User: The target is profilin from an unclassified Yarrowia, and the binder is a nanobody, numbered sequentially along its chain.

Target sequence: MSEIAKALDAMLQDSGELSGAIAMRPDYLCIGARGCAVPKDASHFAEAEKLFDADGCVSIDFKDYLVTLQKGQGVIIGVYRPK

Starting nanobody: QVQLVESGGGSVQAGGSLRLSCAASGTTVSRLVVGWFRQAPGKEREGVAALLISEGIAYYADSVKGRFTVSLDNAKNTVYLQMNSLKPEDTALYYCAAGEYDPGTNSFFRDFDYWGQGTQVTVSA

Predicted starting complex, target first:
Amino acid sequence: MSEIAKALDAMLQDSGELSGAIAMRPDYLCIGARGCAVPKDASHFAEAEKLFDADGCVSIDFKDYLVTLQKGQGVIIGVYRPK
Amino acid sequence: QVQLVESGGGSVQAGGSLRLSCAASGTTVSRLVVGWFRQAPGKEREGVAALLISEGIAYYADSVKGRFTVSLDNAKNTVYLQMNSLKPEDTALYYCAAGEYDPGTNSFFRDFDYWGQGTQVTVSA
Repeated sequence: MSEIAKALDAMLQDSGELSGAIAMRPDYLCIGARGCAVPKDASHFAEAEKLFDADGCVSIDFKDYLVTLQKGQGVIIGVYRPK
Repeated sequence: QVQLVESGGGSVQAGGSLRLSCAASGTTVSRLVVGWFRQAPGKEREGVAALLISEGIAYYADSVKGRFTVSLDNAKNTVYLQMNSLKPEDTALYYCAAGEYDPGTNSFFRDFDYWGQGTQVTVSA
């Protein structure tokens, strides 16, 4: 868990374009959230499950943000960009 | 019983636009997730876009992001798929599908229980 938190912090620090980041298990349990992301957001992202492409990516028009989810090994990462 | 009827399919040249409609009856769309799926011959059906109507949240496959937009006309109980900058690889039979959304229930891996008949979209090079 601290490794997830460090990774999310690094992503936000490395990109001036990201407003937030979230990490979730494959069942969409939030295991980390930073910036504008809150754990509750994960419940809305589960609805994207049927729309991931072959590269494991989906885009969500979510409130004031464009959120991109990326499936990885044992984790789903979401990044928030301002619209 | 919920019924979905697609319309607006047709033939266009690459770079063109079409708008598909999904008219719902038998319930209000406000409690639905409405999704658009497509299937080309010899390929598996794939998700294209979806709208979680009660929350106003739209979902897009990466291959259509920036080109396709889902929207709602609540007065007509109709969900639209606006398709811009069409490419030959967008050629497929497009289906509207819907599932019920209840915030008090488990929504993980939601199934779409209601399906339309499909409308053909053909994009020529």

Reply: All structures and changes in binding described here are computed predictions, unconfirmed by measurement.

User: With the starting nanobody as the template, what does Y59F/R110Y do?

Reply: The pair is predicted to weaken binding. In CDR2, Y59 hydrogen-bonds to the backbone of target H44 and rests against E47, A48 and I60. Phenylalanine keeps that packing and adds target F45 and L51, but lacks the hydroxyl for the bond. In CDR3, position 110 trades a glancing contact with target K50 for packing on E47, while binder Y101 loses target E47 and binder F108 loses target Y28 and A46. The missing bond may matter, but the two mutations cannot be judged separately.

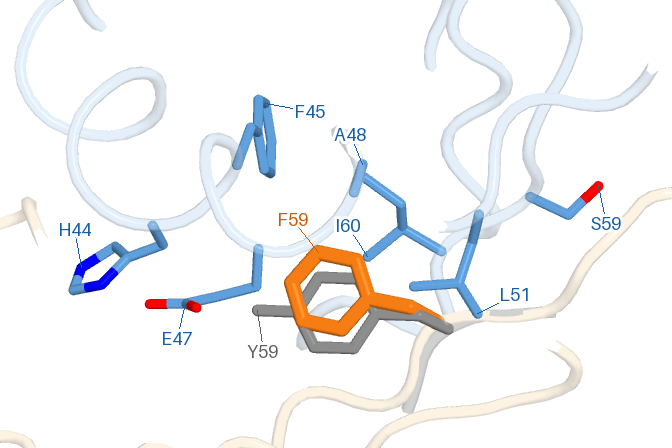
Y59F near target H44, E47, A48 and I60, with the old side chain gray, the new one orange and target residues blue. Only one of the repeated predictions is pictured each time, with dashes for its possible hydrogen bonds; a bond that most other predictions lack is treated as absent in the text.

User: What about I57W?

Reply: Predicted affinity falls sharply. I57, in CDR2, lies against target H44 and F62, and with tryptophan the nanobody has no reliable placement on the target. The double ring is probably too large for that space.

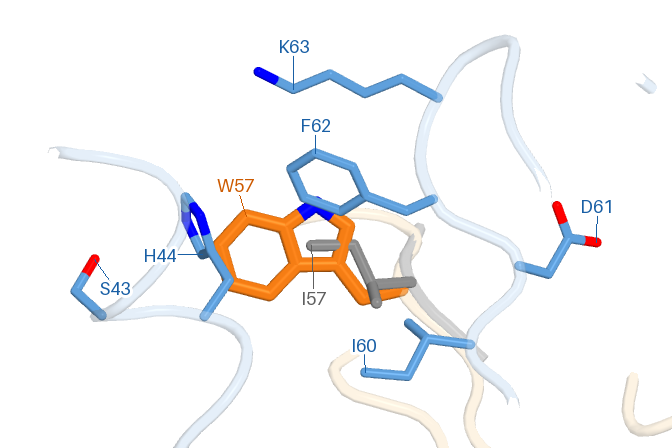
I57W laid onto the template's pose, beside target H44, I60 and F62.

User: How does A58R fare?

Reply: It is predicted to bind worse. A58, also in CDR2, makes a backbone-to-backbone hydrogen bond with D61 in a target strand. The arginine variant has no dependable pose, so the cause is uncertain, though a long side chain might disturb that close pairing.

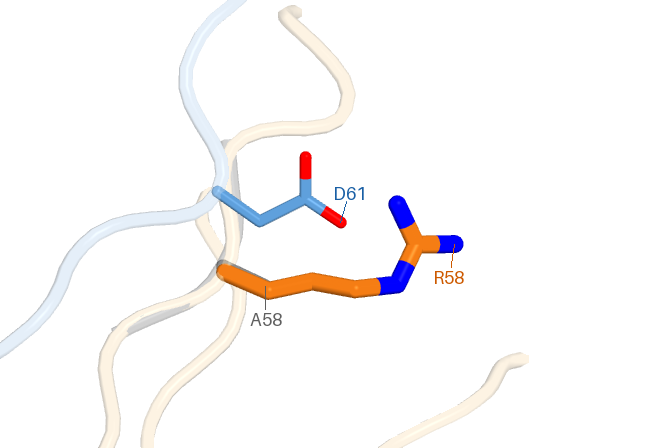
A58R beside target D61.

User: And A58L?

Reply: Predicted binding is much weaker, and again the complex cannot be placed with confidence. Leucine is neutral, so added bulk is a likelier common cause than charge.

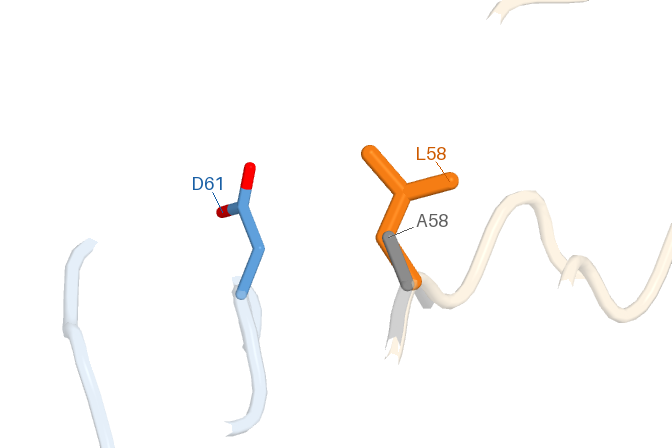
A58L overlaid on the template's pose, with target D61.

User: What happens with A58T/Y101M?

Reply: Predicted affinity decreases greatly. Threonine adds a branch beside the backbone bond to target D61, and methionine replaces a CDR3 ring that leans on target E47. No trustworthy pose emerges, and this step alone cannot assign the loss to either mutation.

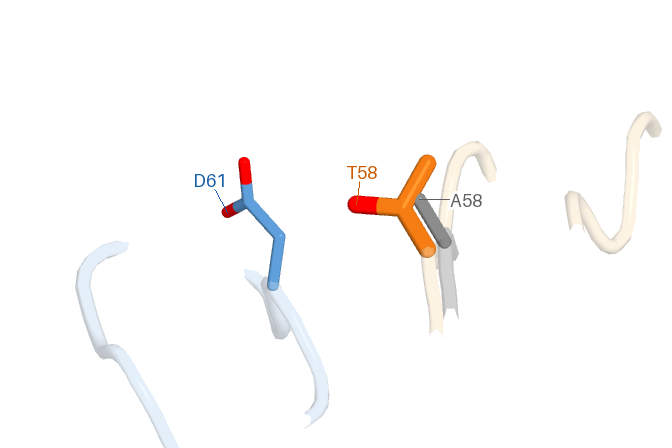
A58T next to target D61.

User: What does F112Y do?

Reply: It is predicted to strengthen binding, and this variant becomes the template. Either ring at this CDR3 position packs against K50 on the target's helix, so the contacts do not explain the gain. A hydroxyl may simply suit the polar surroundings of a lysine.

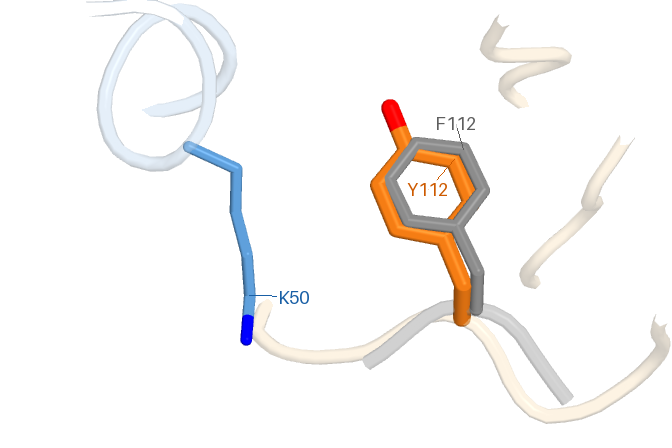
F112Y with target K50.

User: How about E55R on that template?

Reply: The variant is predicted to bind far worse. E55, in CDR2, sits against target H44, whereas arginine leaves the binding mode unresolved. It both reverses the charge and lengthens the side chain, and either could be unwelcome beside the histidine.

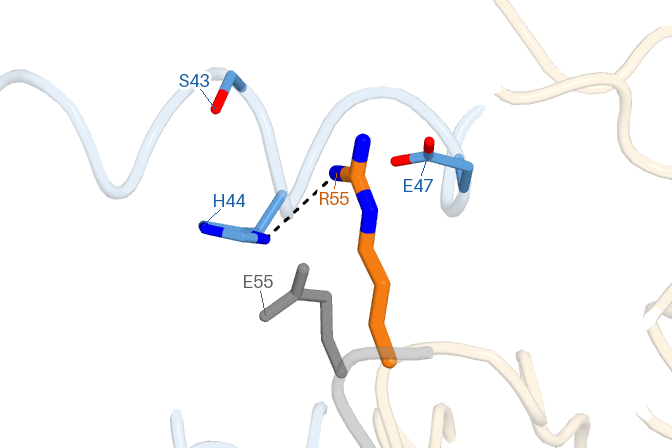
E55R near target S43, H44 and E47.

User: What does A58T do without a mutation at 101?

Reply: Predicted affinity falls steeply, with no reliable pose, so threonine is damaging without Y101M. Charged, hydrophobic and small polar replacements have now all lost to alanine, which suggests that the backbone pairing with target D61 needs a very small residue here.

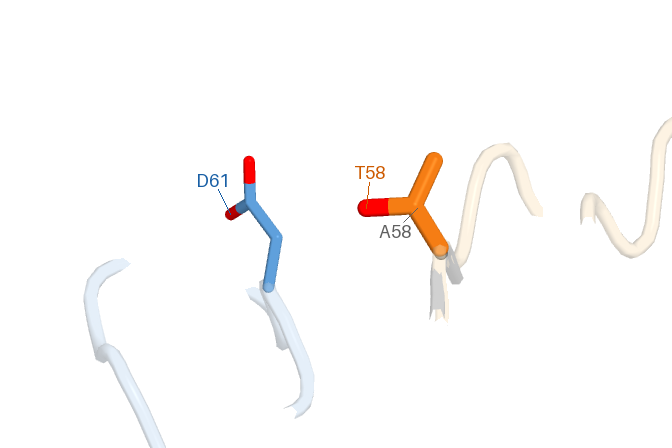
A58T and target D61.

User: What comes of V33A/I57V?

Reply: Together they are predicted to weaken binding greatly. V33, in CDR1, only grazes target E47, while binder I57 packs against target H44 and F62. Both mutations shrink a hydrophobic side chain, so lost packing is plausible, but the pose is uncertain and neither can be singled out.

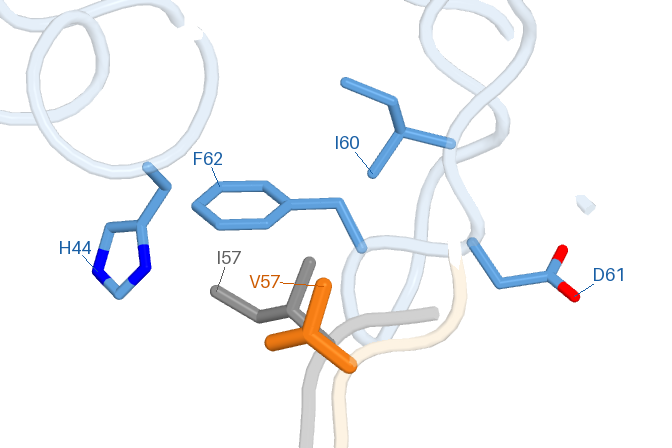
I57V among target H44, I60, D61 and F62.

User: And L52Y?

Reply: Predicted binding is far weaker. L52, in CDR2, makes only faint contact with target H44 and E47, and the tyrosine variant finds no convincing placement. Light contact need not mean there is room for a ring, and the leucine may also help shape its own loop.

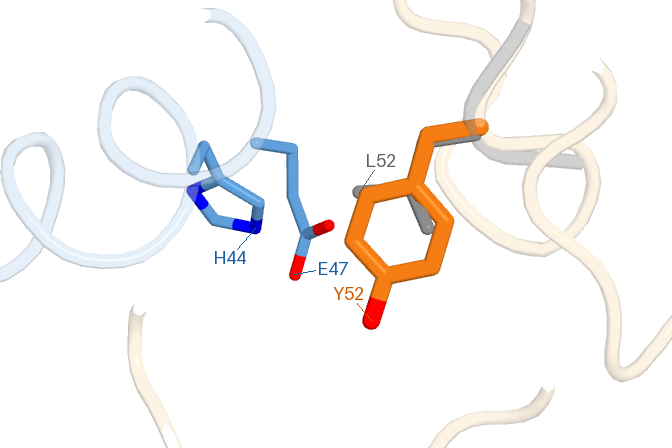
L52Y beside target H44 and E47.

User: What is the effect of F108Y?

Reply: Predicted affinity is about unchanged, and the template keeps F108. In CDR3, that phenylalanine rests on target Y28 and A46, while tyrosine just brushes A46. Losing this packing at little cost suggests that the ring contributes little.

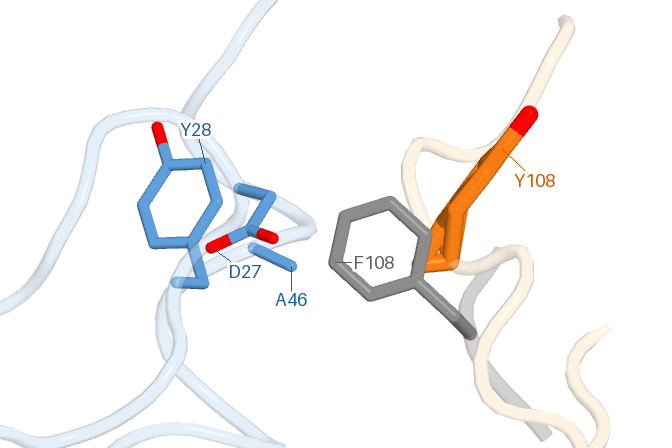
F108Y near target D27, Y28 and A46.

User: How does V33I fare?

Reply: Predicted affinity rises, and I33 joins Y112 in the template. Where valine hardly reaches target E47, isoleucine packs against it. The extra carbon probably fills a small gap, since even a charged glutamate has a hydrocarbon stem that can support a nonpolar neighbor.

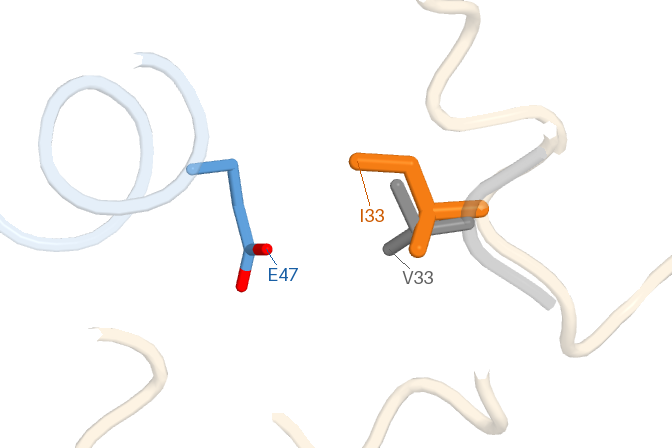
V33I with target E47.

User: What if the next step is the reversal Y112F?

Reply: It is predicted to bind much worse, so Y112 stays. Both rings still lie against target K50, leaving the size of the loss unexplained. Still, the predictions favor the hydroxyl with either valine or isoleucine at binder position 33.

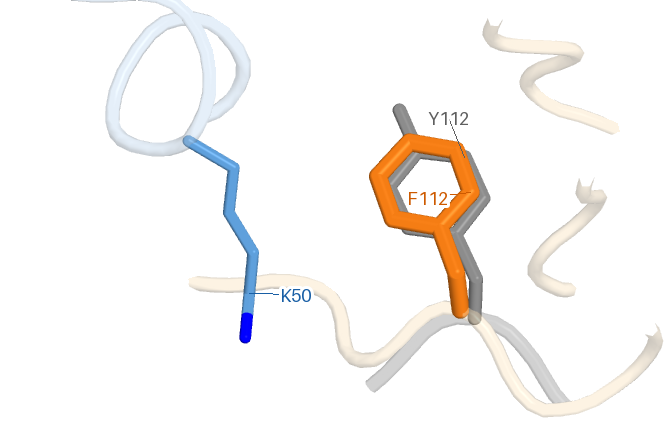
Y112F beside target K50.

User: What about Y101H?

Reply: Predicted binding stays about the same, and the template retains Y101. Tyrosine packs against target E47, whereas the smaller histidine hydrogen-bonds to it. One kind of contact seems to make up for the other.

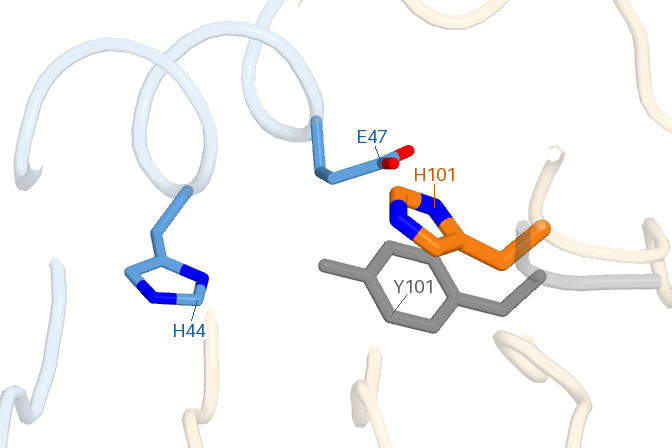
Y101H near target H44 and E47.

User: What does G99R/F108V do?

Reply: Predicted affinity increases, and both CDR3 mutations enter the template. G99 has no lasting contact with the target, but arginine forms a salt bridge with target E47. At 108, the phenylalanine, which in this template packs on target Y28, gives way to a valine against target A46, E47 and E49. Binder F109 also gains a backbone hydrogen bond to target K50. Charge pairing and a closer fit of the loop along the helix could both help, though this step isolates neither mutation.

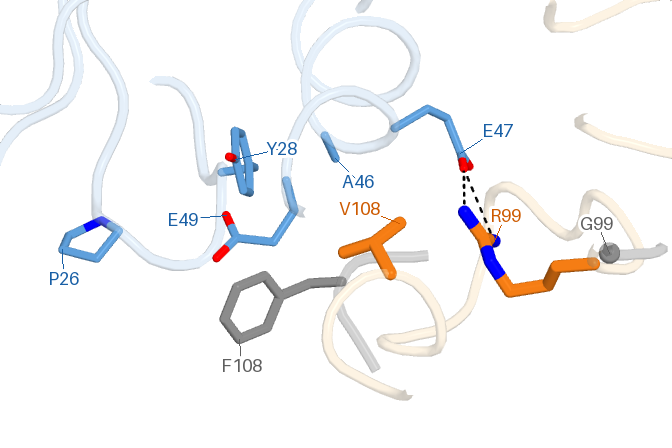
G99R/F108V with target Y28, A46, E47 and E49.

User: And I33F?

Reply: This mutation is predicted to weaken binding severely. Phenylalanine still contacts target E47, but its neighbors shift. Binder V108 swaps target E47 for Y28, and binder F109 loses both its packing on target Y28 and its backbone bond to K50. A new contact between binder Y59 and target L51 evidently does not compensate. The ring probably overfills the space that isoleucine fits, displacing CDR3.

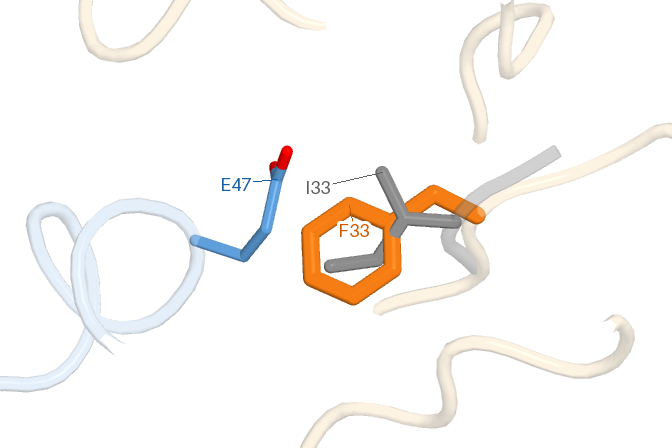
I33F next to target E47.

User: How does Y101W turn out?

Reply: It is predicted to bind worse. Tryptophan packs on target H44 instead of E47, and binder A50, V108 and F109 lose their contacts with target L51, A46 and Y28, respectively. The larger ring appears to unsettle the fit beyond its own site.

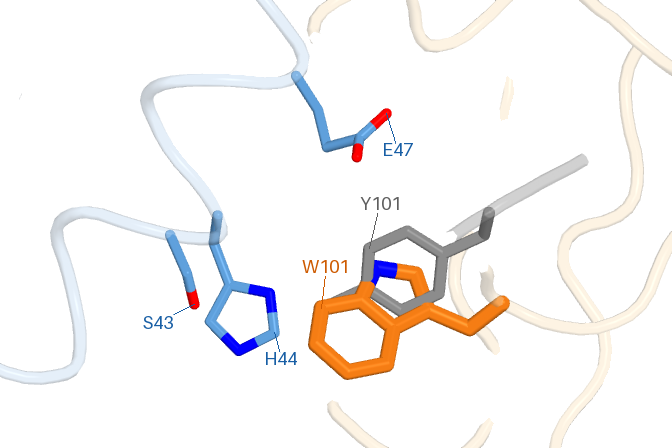
Y101W beside target S43, H44 and E47.

User: What about Y101F?

Reply: Predicted affinity decreases, so Y101 remains. Phenylalanine touches both target H44 and E47, and target L51 gains contact with binder Y59 while losing binder A50. Binder F109 gives up target Y28 and the backbone bond to K50. Since histidine is tolerated on an earlier template, this position may prefer a moderately sized ring with a polar group.

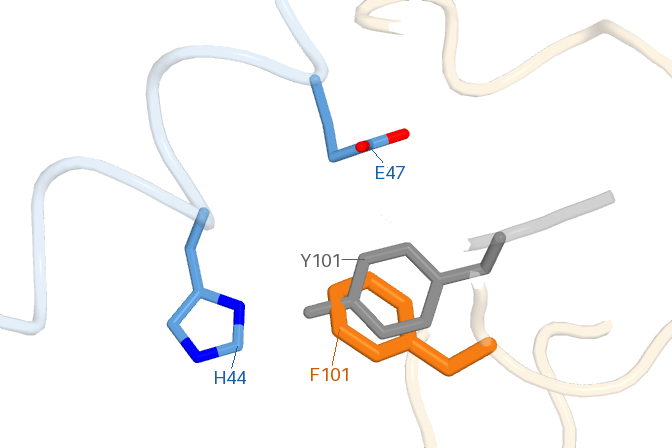
Y101F with target H44 and E47.

User: Which design is best overall?

Reply: The template carrying V33I/G99R/F108V/F112Y is predicted to bind far better than the starting nanobody, and its interface is modelled with confidence.

Final sequence: QVQLVESGGGSVQAGGSLRLSCAASGTTVSRLIVGWFRQAPGKEREGVAALLISEGIAYYADSVKGRFTVSLDNAKNTVYLQMNSLKPEDTALYYCAAREYDPGTNSVFRDYDYWGQGTQVTVSA

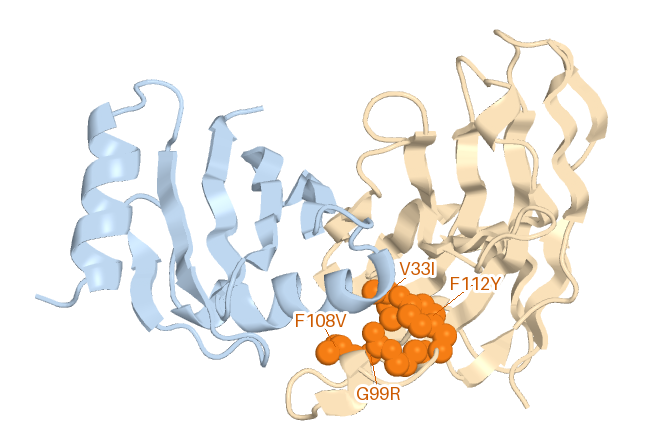
The whole final complex, with the target pale blue, the binder pale orange and the side chains that differ from the start as orange spheres.

User: What does this target want from a binder?

Reply: The predictions favor a binder that covers the target's helical stretch from H44 to L51 and pairs with the nearby strand. Around target E47, they favor isoleucine at binder 33, a polar ring such as tyrosine at 101, and a salt-bridging arginine at 99 together with a compact valine at 108. Target K50 is held by packing from binder F37 and Y112, a salt bridge from D111 and a backbone bond from F109, with tyrosine preferred to phenylalanine at 112.

Along the strand, binder A58 and Y60 make backbone bonds to target D61 and S59, and alanine is the favored residue at 58. Binder E55, I57 and Y59 surround target H44 and are best retained, although the evidence for the Y59 hydroxyl comes only from a paired mutation.

The predictions argue against enlarging binder A58, swapping the aliphatic side chains at 33, 52 or 57 for aromatic rings, placing arginine at 55, or using tryptophan or phenylalanine at 101. They favor small refinements of fit and a complementary charge facing the target's helix, with CDR2 left intact.